# Editing a minibinder against octanoyltransferase

The target is octanoyltransferase from Wigglesworthia glossinidia.

Target sequence: MNKVNFRILGLQKYQDIYYIMQKFITCLKKNNINEIWLLEHYPVFTQGNSDNFNKKYIFNIPVVKTDRGGHMTFHGPGQKIIYFLLNIKNLNIKISKLIFYLENIIISTLSYFKINSYSIKNSPGVYVDKKKICSIGLRIKDGYSLHGLALNVDMDLYPFSHIHPCGDKNIKMTQIRDLISNINLEKLNTQIINNCKKFLMMNNFEINFLNSIKIF

Starting binder: MSLEEKILKIAKKILSEDKYAKKDVKKFFKLLKKFSKKYGGEKAYELFGFYMFAIINKINNDGYSPEDF

The two are predicted to dock like this:
Amino acid sequence: MNKVNFRILGLQKYQDIYYIMQKFITCLKKNNINEIWLLEHYPVFTQGNSDNFNKKYIFNIPVVKTDRGGHMTFHGPGQKIIYFLLNIKNLNIKISKLIFYLENIIISTLSYFKINSYSIKNSPGVYVDKKKICSIGLRIKDGYSLHGLALNVDMDLYPFSHIHPCGDKNIKMTQIRDLISNINLEKLNTQIINNCKKFLMMNNFEINFLNSIKIF
Amino acid sequence: MSLEEKILKIAKKILSEDKYAKKDVKKFFKLLKKFSKKYGGEKAYELFGFYMFAIINKINNDGYSPEDF
């Protein structure tokens, strides 16, 4: 079984985590280390490879250019971020299958809370009532996956109104708070971790350690 | 093999291959129902919920629902 370190990092600056992710990949490859990071970000807009936006701020929220696939999105407190830094040779599946599994981690987690959700073919992410509740974006770099998913829990959704992916679709966002009145955040984290464990076991990975303390 | 191990084995077969046999999907749901009757639905969901939803999503992509099996 391939080992993976699971880290719960709390609230983090996007630029710091993005920098660490890019630089740490060489160390991960050399030592055959796999990482999954559960965290939240201070408010930030992130641009994917398809964007031509040149402003450094939208309403005092920084805009960061990234190597991620897709278009601009928003992160902020109350959005659960999971980054998957996995050796692709060890995982031995196509990126489309990885996206399928990431979607099902979230679908299974939401079902615990009686929230019916689904995926849409060729539109990575998880949806409830035609609204997006989880965004998914990945990249393969130096034999590793990078980035991951963003689940909307109890956040300020208003910043999403300042962005539109390419203008081709009017995608509405939702979140768990808008669907149920009582969110048990500890149970939510437990369900996320348990479903990540099932994903890992299906793919011949297991958690080496789980750390709820910052490691940086 | 235990009932738990049988369910995991068939789930892995269905999910890891590009194509699946309809009899394997039928067997997965049959074994899952048997587990739920013996140990309770909450435990069945806790252990196998991820695999169940993944399999449902896979067959839905082919135009099927669980009731077709």

All structures and binding outcomes here come from computation, and none has been measured.

## Round 1: G49T

One would expect the G49T variant to bind more weakly than the starting design. Gly49, in the binder's third helix, just grazes the target's Ser108. With threonine there, the binder cannot be placed reliably, perhaps because a branched side chain needs more room than this spot offers.

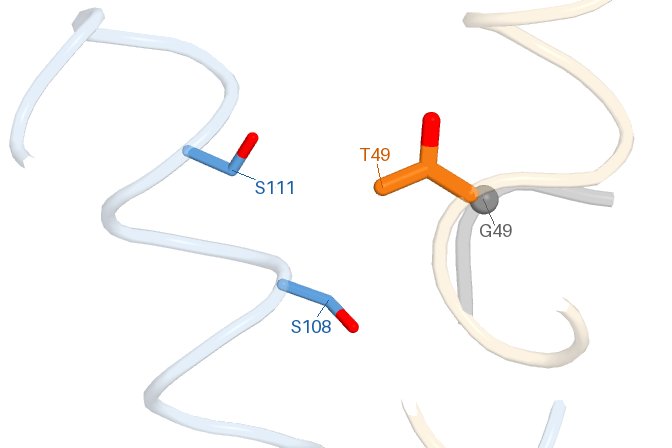
G49T near target Ser108 and Ser111, with the old residue in gray, the new side chain in orange and target residues in blue. Only one of the repeated predictions is pictured each time, with dashes for its possible hydrogen bonds; only those that persist from model to model count as bonds in the text.

## Round 2: F50L

The F50L variant is predicted to bind worse. Phe50, in helix 3, rests against the target's Asn104, Ile105, Lys198 and Phe199. Leucine is also hydrophobic, but it yields no dependable binding arrangement, which suggests that the broad, flat ring matters.

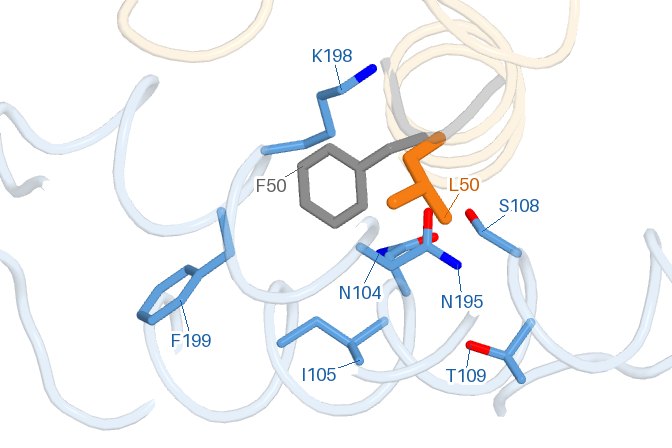
F50L overlaid on the earlier pose, near target Asn104, Ile105, Lys198 and Phe199.

## Round 3: F50R

Predicted affinity for the F50R variant goes down. Arginine's contacts are uncertain, but a positive charge seems ill suited to the ring's place, next to the target's nonpolar Ile105 and Phe199 and positive Lys198.

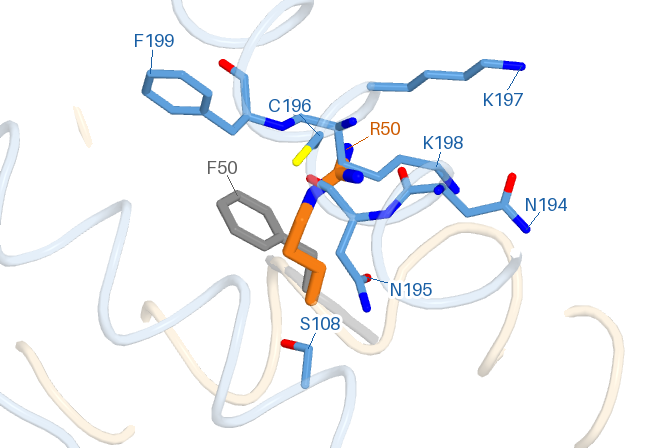
F50R overlaid on the earlier pose, near target Asn195, Lys198 and Phe199.

## Round 4: F50H

Applied to this binder, F50H is predicted to be detrimental, and the docking becomes unclear. Histidine keeps an aromatic ring, but a smaller, more polar one, probably a poorer partner for the target's Ile105 and Phe199.

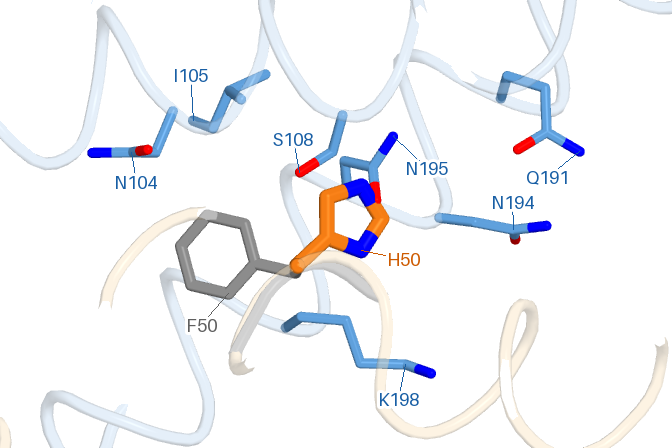
F50H overlaid on the earlier pose, near target Asn104, Ile105 and Lys198.

## Round 5: E17L

E17L weakens predicted affinity. Glu17 sits in a binder loop and only brushes the target's Lys97, and the leucine variant has no trustworthy placement. Lost charge attraction could contribute, but so faint a contact explains little.

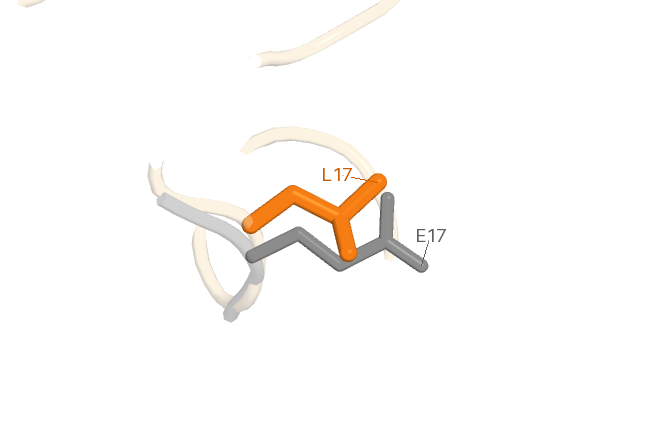
E17L overlaid on the earlier pose, with no target residue close enough to draw.

## Round 6: F50S

F50S, placed in the current lead, shifts modelled binding unfavorably and leaves the complex poorly defined. Small, polar serine presumably cannot span the space between the target's Ile105 and Phe199 as phenylalanine does.

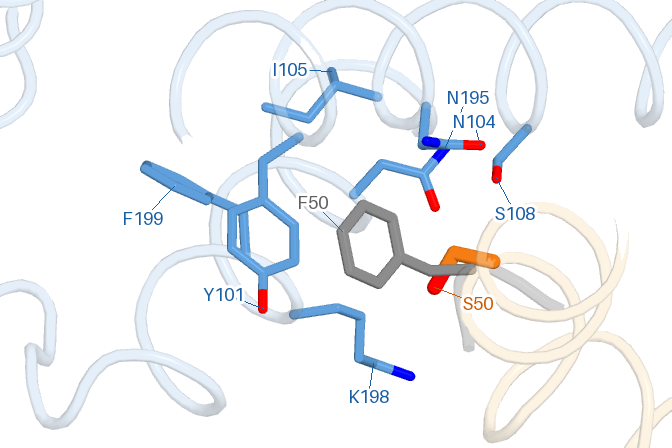
F50S overlaid on the earlier pose, near target Asn104, Ile105 and Phe199.

## Round 7: L15A

One would expect the L15A variant to bind more weakly than the current lead. Leu15, in helix 1, leans on the target's Phe100 and Met202 and makes a backbone hydrogen bond to its Lys97. The variant's position is uncertain. Alanine keeps the backbone atoms, so lost hydrophobic bulk is the likelier cause.

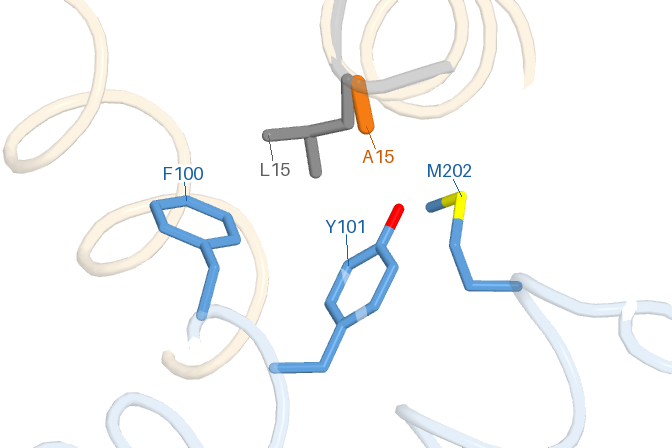
L15A overlaid on the earlier pose, near target Phe100, Tyr101 and Met202.

## Round 8: Y45F

The Y45F variant is expected to bind worse. Tyr45, in helix 3, lies against the target's Ser111 and Tyr112 and hydrogen bonds to the target backbone at Ser108 and Tyr112. Removing just the hydroxyl leaves no convincing complex, which suggests those bonds help seat the binder. The starting design is still the current lead.

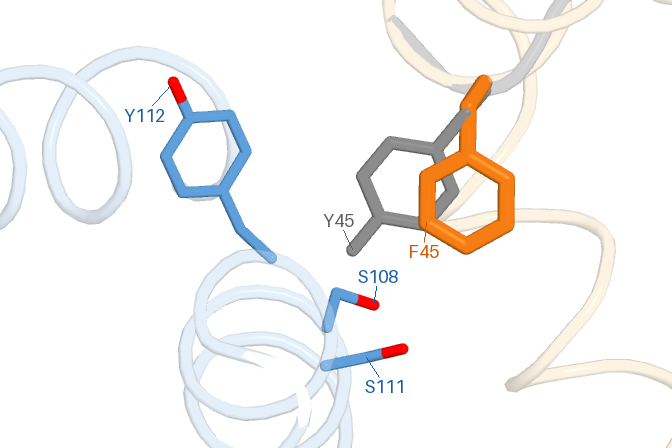
Y45F overlaid on the earlier pose, near target Ser108, Ser111 and Tyr112.

## Round 9: S16E

Predicted affinity for the S16E variant goes up, and it becomes the current lead. In helix 1, Glu16 keeps serine's backbone hydrogen bond to the target's Lys97, while binder Lys12 loses contact with target Met202. An acid near a lysine looks attractive, but no salt bridge appears, and the contacts do not explain the gain.

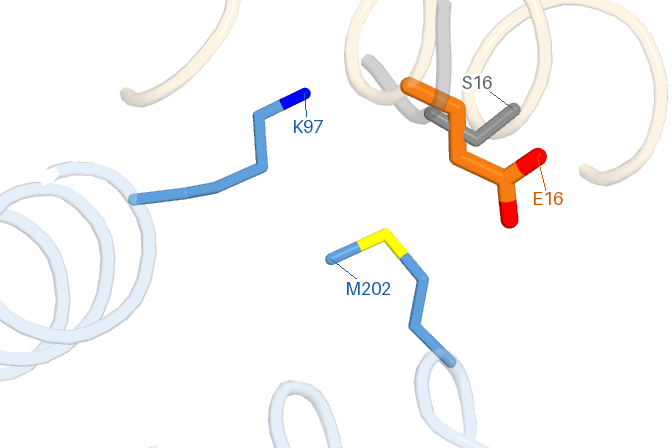
S16E beside target Lys97 and Met202.

## Round 10: F50M

Applied to the current lead, F50M is predicted to be strongly detrimental, and no clear binding mode emerges. Methionine is nonpolar but slender and flexible, so it may fail to match the rigid ring's fit against the target's Ile105 and Phe199.

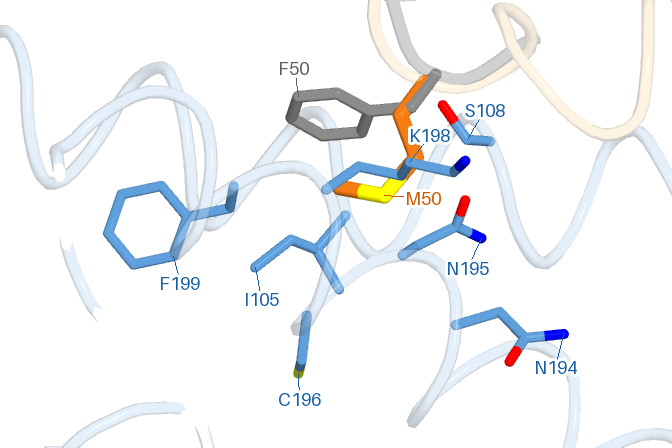
F50M overlaid on the earlier pose, near target Ile105, Lys198 and Phe199.

## Round 11: F53N

F53N improves predicted affinity and joins S16E in the current lead. Phe53, in helix 3, covers the target's Ser108 and Ser111, whereas Asn53 hydrogen bonds to Ser108. These serines make a polar surface, which plausibly suits an amide better than a greasy ring.

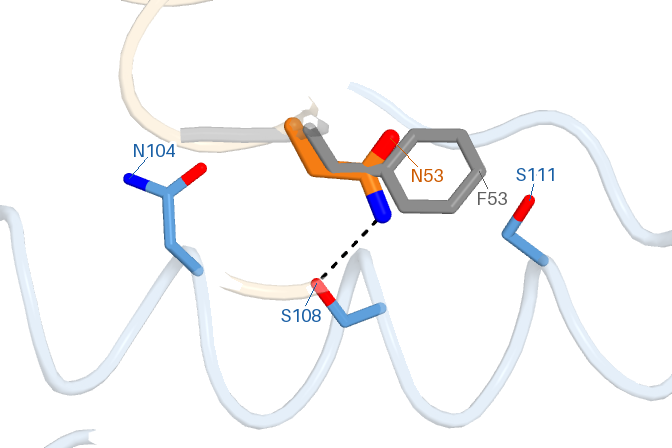
F53N beside target Asn104, Ser108 and Ser111.

## Round 12: L47V

L47V, placed in the current lead, leaves modelled binding about where it was. Leu47, in helix 3, only skims the target's Lys198, and Val47 makes a backbone hydrogen bond to it. Neither side chain seems to contribute much, and leucine stays.

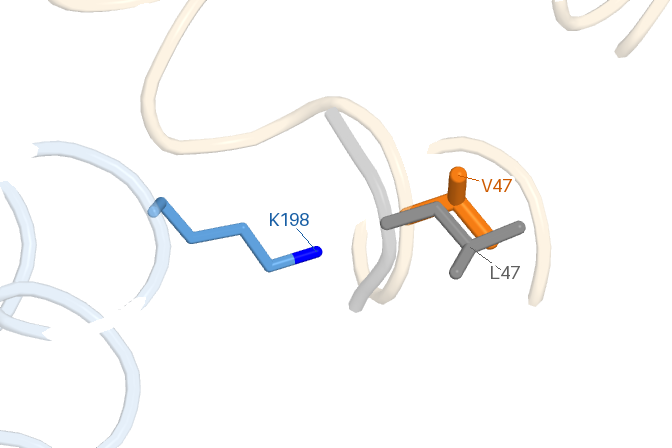
L47V beside target Lys198.

## Round 13: N57R

One would expect the N57R variant to bind far more tightly than the current lead, and the edit is carried forward. Asn57, in helix 3, touches the target's Phe100 and hydrogen bonds to its Asn104 and Ser119. Arg57 keeps all of that and reaches further across the target, adding a salt bridge with Glu103, a hydrogen bond to the Phe100 backbone, and packing against Asn104 and Ile107. A long carbon chain with a charged tip seems well matched to this partly nonpolar, partly acidic patch.

Elsewhere, binder Lys12 gains a hydrogen bond to target Asn204, binder Tyr45 gains packing against target Tyr112, and binder Phe50 gains a backbone hydrogen bond to target Asn104. Binder Ala54 stops packing against that asparagine.

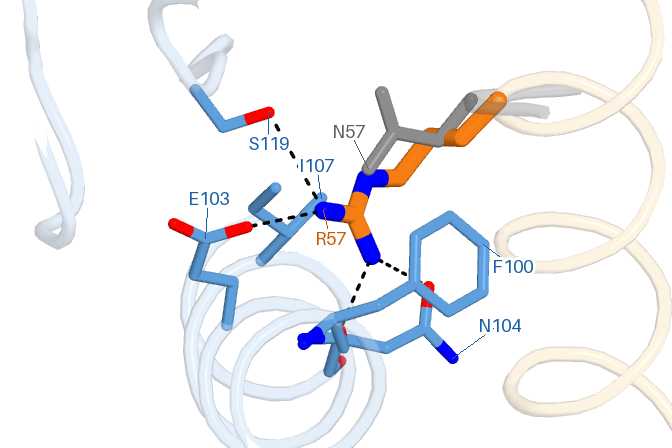
N57R among target Phe100, Glu103, Asn104, Ile107 and Ser119.

## Round 14: E16F

The E16F variant is predicted to bind about equally well, so Glu16 stays. Phe16 gives up the backbone hydrogen bond to the target's Lys97 and settles against its Met202, while binder Lys12 loses its bond to target Asn204. New hydrophobic contact may offset the lost bonds, and a negative charge appears dispensable here.

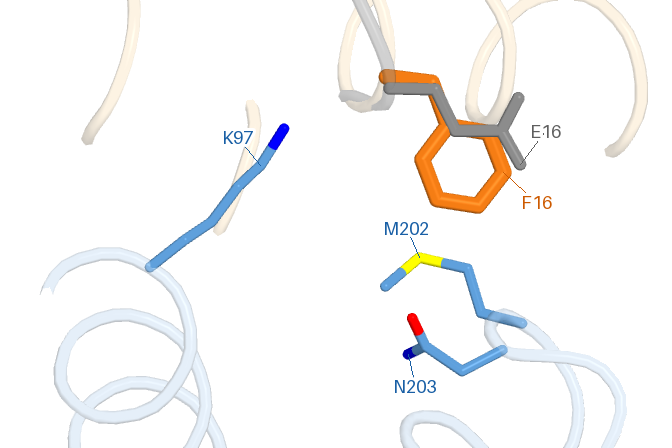
E16F beside target Lys97, Met202 and Asn203.

## Round 15: F50L

Predicted affinity for F50L, this time made in the current lead, goes down sharply. Phe50 now nestles among the target's Tyr101, Asn104, Ile105, Asn195, Lys198, Phe199 and Met202. With leucine, the binder's placement is again unreliable, so the gains elsewhere apparently cannot make up for the ring.

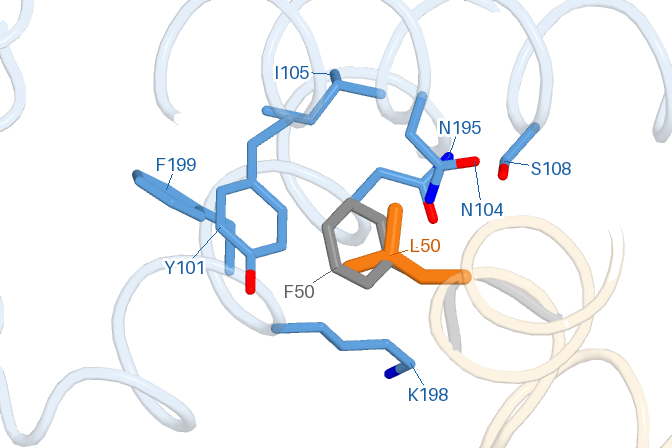
F50L among target Tyr101, Asn104, Ile105, Asn195, Lys198 and Phe199.

## Round 16: A54P

Applied to this binder, A54P is predicted to be highly detrimental. Ala54, in helix 3, touches the target's Phe100 and makes a backbone hydrogen bond to its Asn104. Pro54 touches both but loses the bond, and the binder shifts, possibly because proline distorts the helix.

Binder Leu15 and Tyr45 lose their hydrogen bonds to target Lys97 and Ser108, respectively, and binder Lys12 switches from target Asn204 to Asn203. New contacts from binder Leu15 to target Phe100 and from binder Glu16 to target Tyr101 do not appear to compensate.

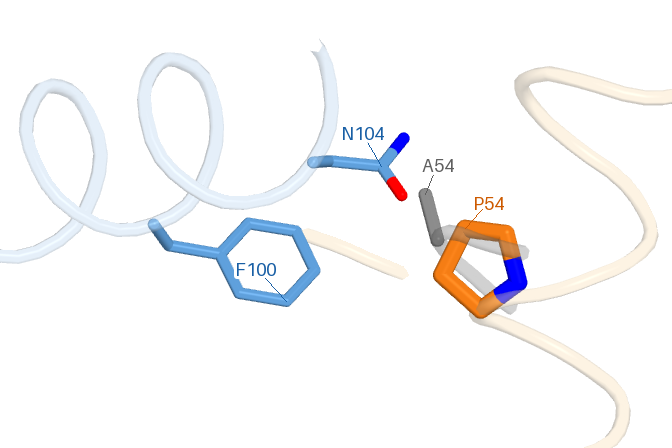
A54P beside target Phe100 and Asn104.

## Round 17: A54V

A54V weakens predicted affinity. Val54 keeps alanine's contacts and adds packing against the target's Tyr101 and Asn104, so the contacts alone do not explain the loss. Branched valine may crowd this spot, and it generally suits helices less well than alanine.

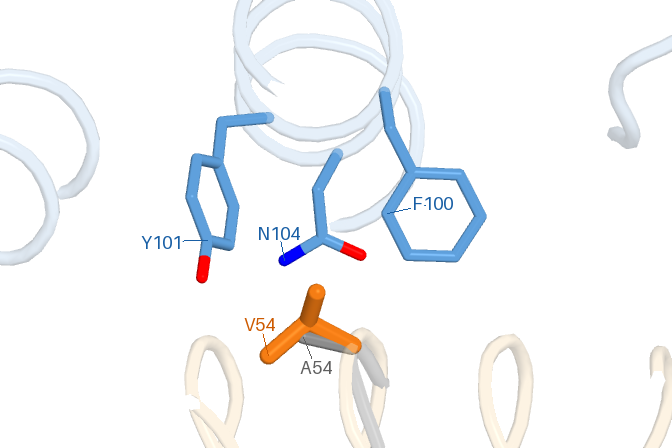
A54V beside target Phe100, Tyr101 and Asn104.

## Round 18: R57H

R57H, placed in the current lead, shifts modelled binding very unfavorably. On the target, His57 still touches Phe100 and Asn104 and hydrogen bonds to Asn104 and Ser119, but the Glu103 salt bridge, Ile107 contact and Phe100 backbone bond disappear. Binder Phe50 and Ala54 also lose their backbone bonds to target Asn104, though Ala54 now packs against it. Like asparagine, histidine probably lacks the reach and charge this patch favors.

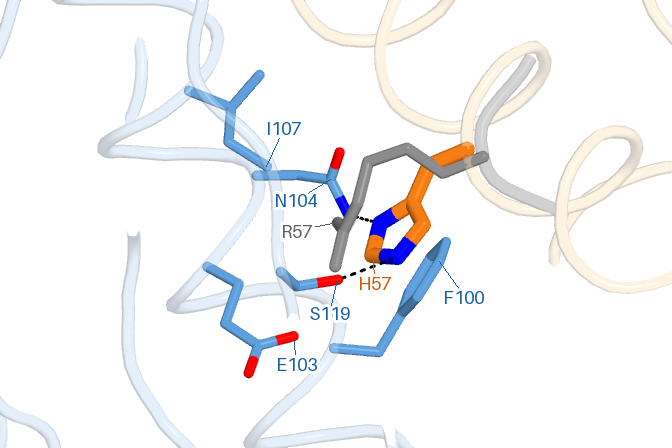
R57H among target Phe100, Glu103, Asn104, Ile107 and Ser119.

## What this target wants

The best design carries S16E, F53N and N57R. It is predicted to bind far better than the start, and its interface is modelled with confidence.

Final binder: MSLEEKILKIAKKILEEDKYAKKDVKKFFKLLKKFSKKYGGEKAYELFGFYMNAIIRKINNDGYSPEDF

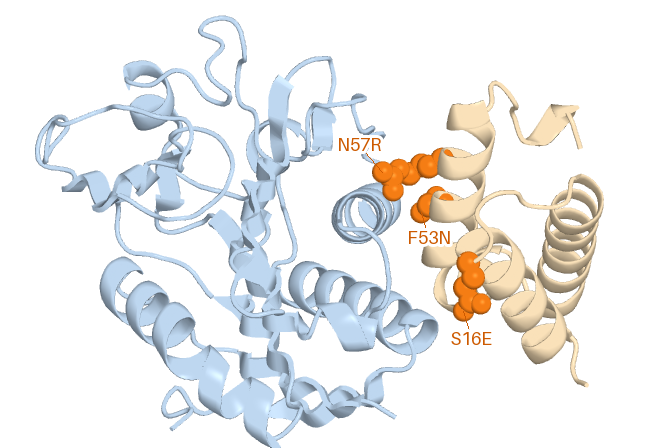
The whole final complex, with the target in pale blue, the binder in pale orange and the side chains that differ from the start as orange spheres.

The predictions favor an interface carried mainly by binder positions 50 and 57. At 50 they favor phenylalanine, set between the target helices bearing Ile105 and Phe199. Leucine, methionine, histidine, serine and arginine are all predicted to fare worse. At 57 the predictions favor long, positive arginine, which reaches the target's Glu103 and Ile107, over shorter polar residues.

Around these anchors, the favored binder has polar Asn53 facing target Ser108, the Tyr45 hydroxyl near the target backbone, small Ala54 against target Phe100, and hydrophobic Leu15 against target Met202. Binder positions 16 and 47 look more forgiving: in predicted binding, glutamate beats serine at 16, phenylalanine does about as well as glutamate, and valine can stand in for Leu47.

The predictions argue against threonine at binder position 49, leucine at 17, and valine or especially proline at 54. As A54V shows, extra contact alone does not ensure better predicted binding.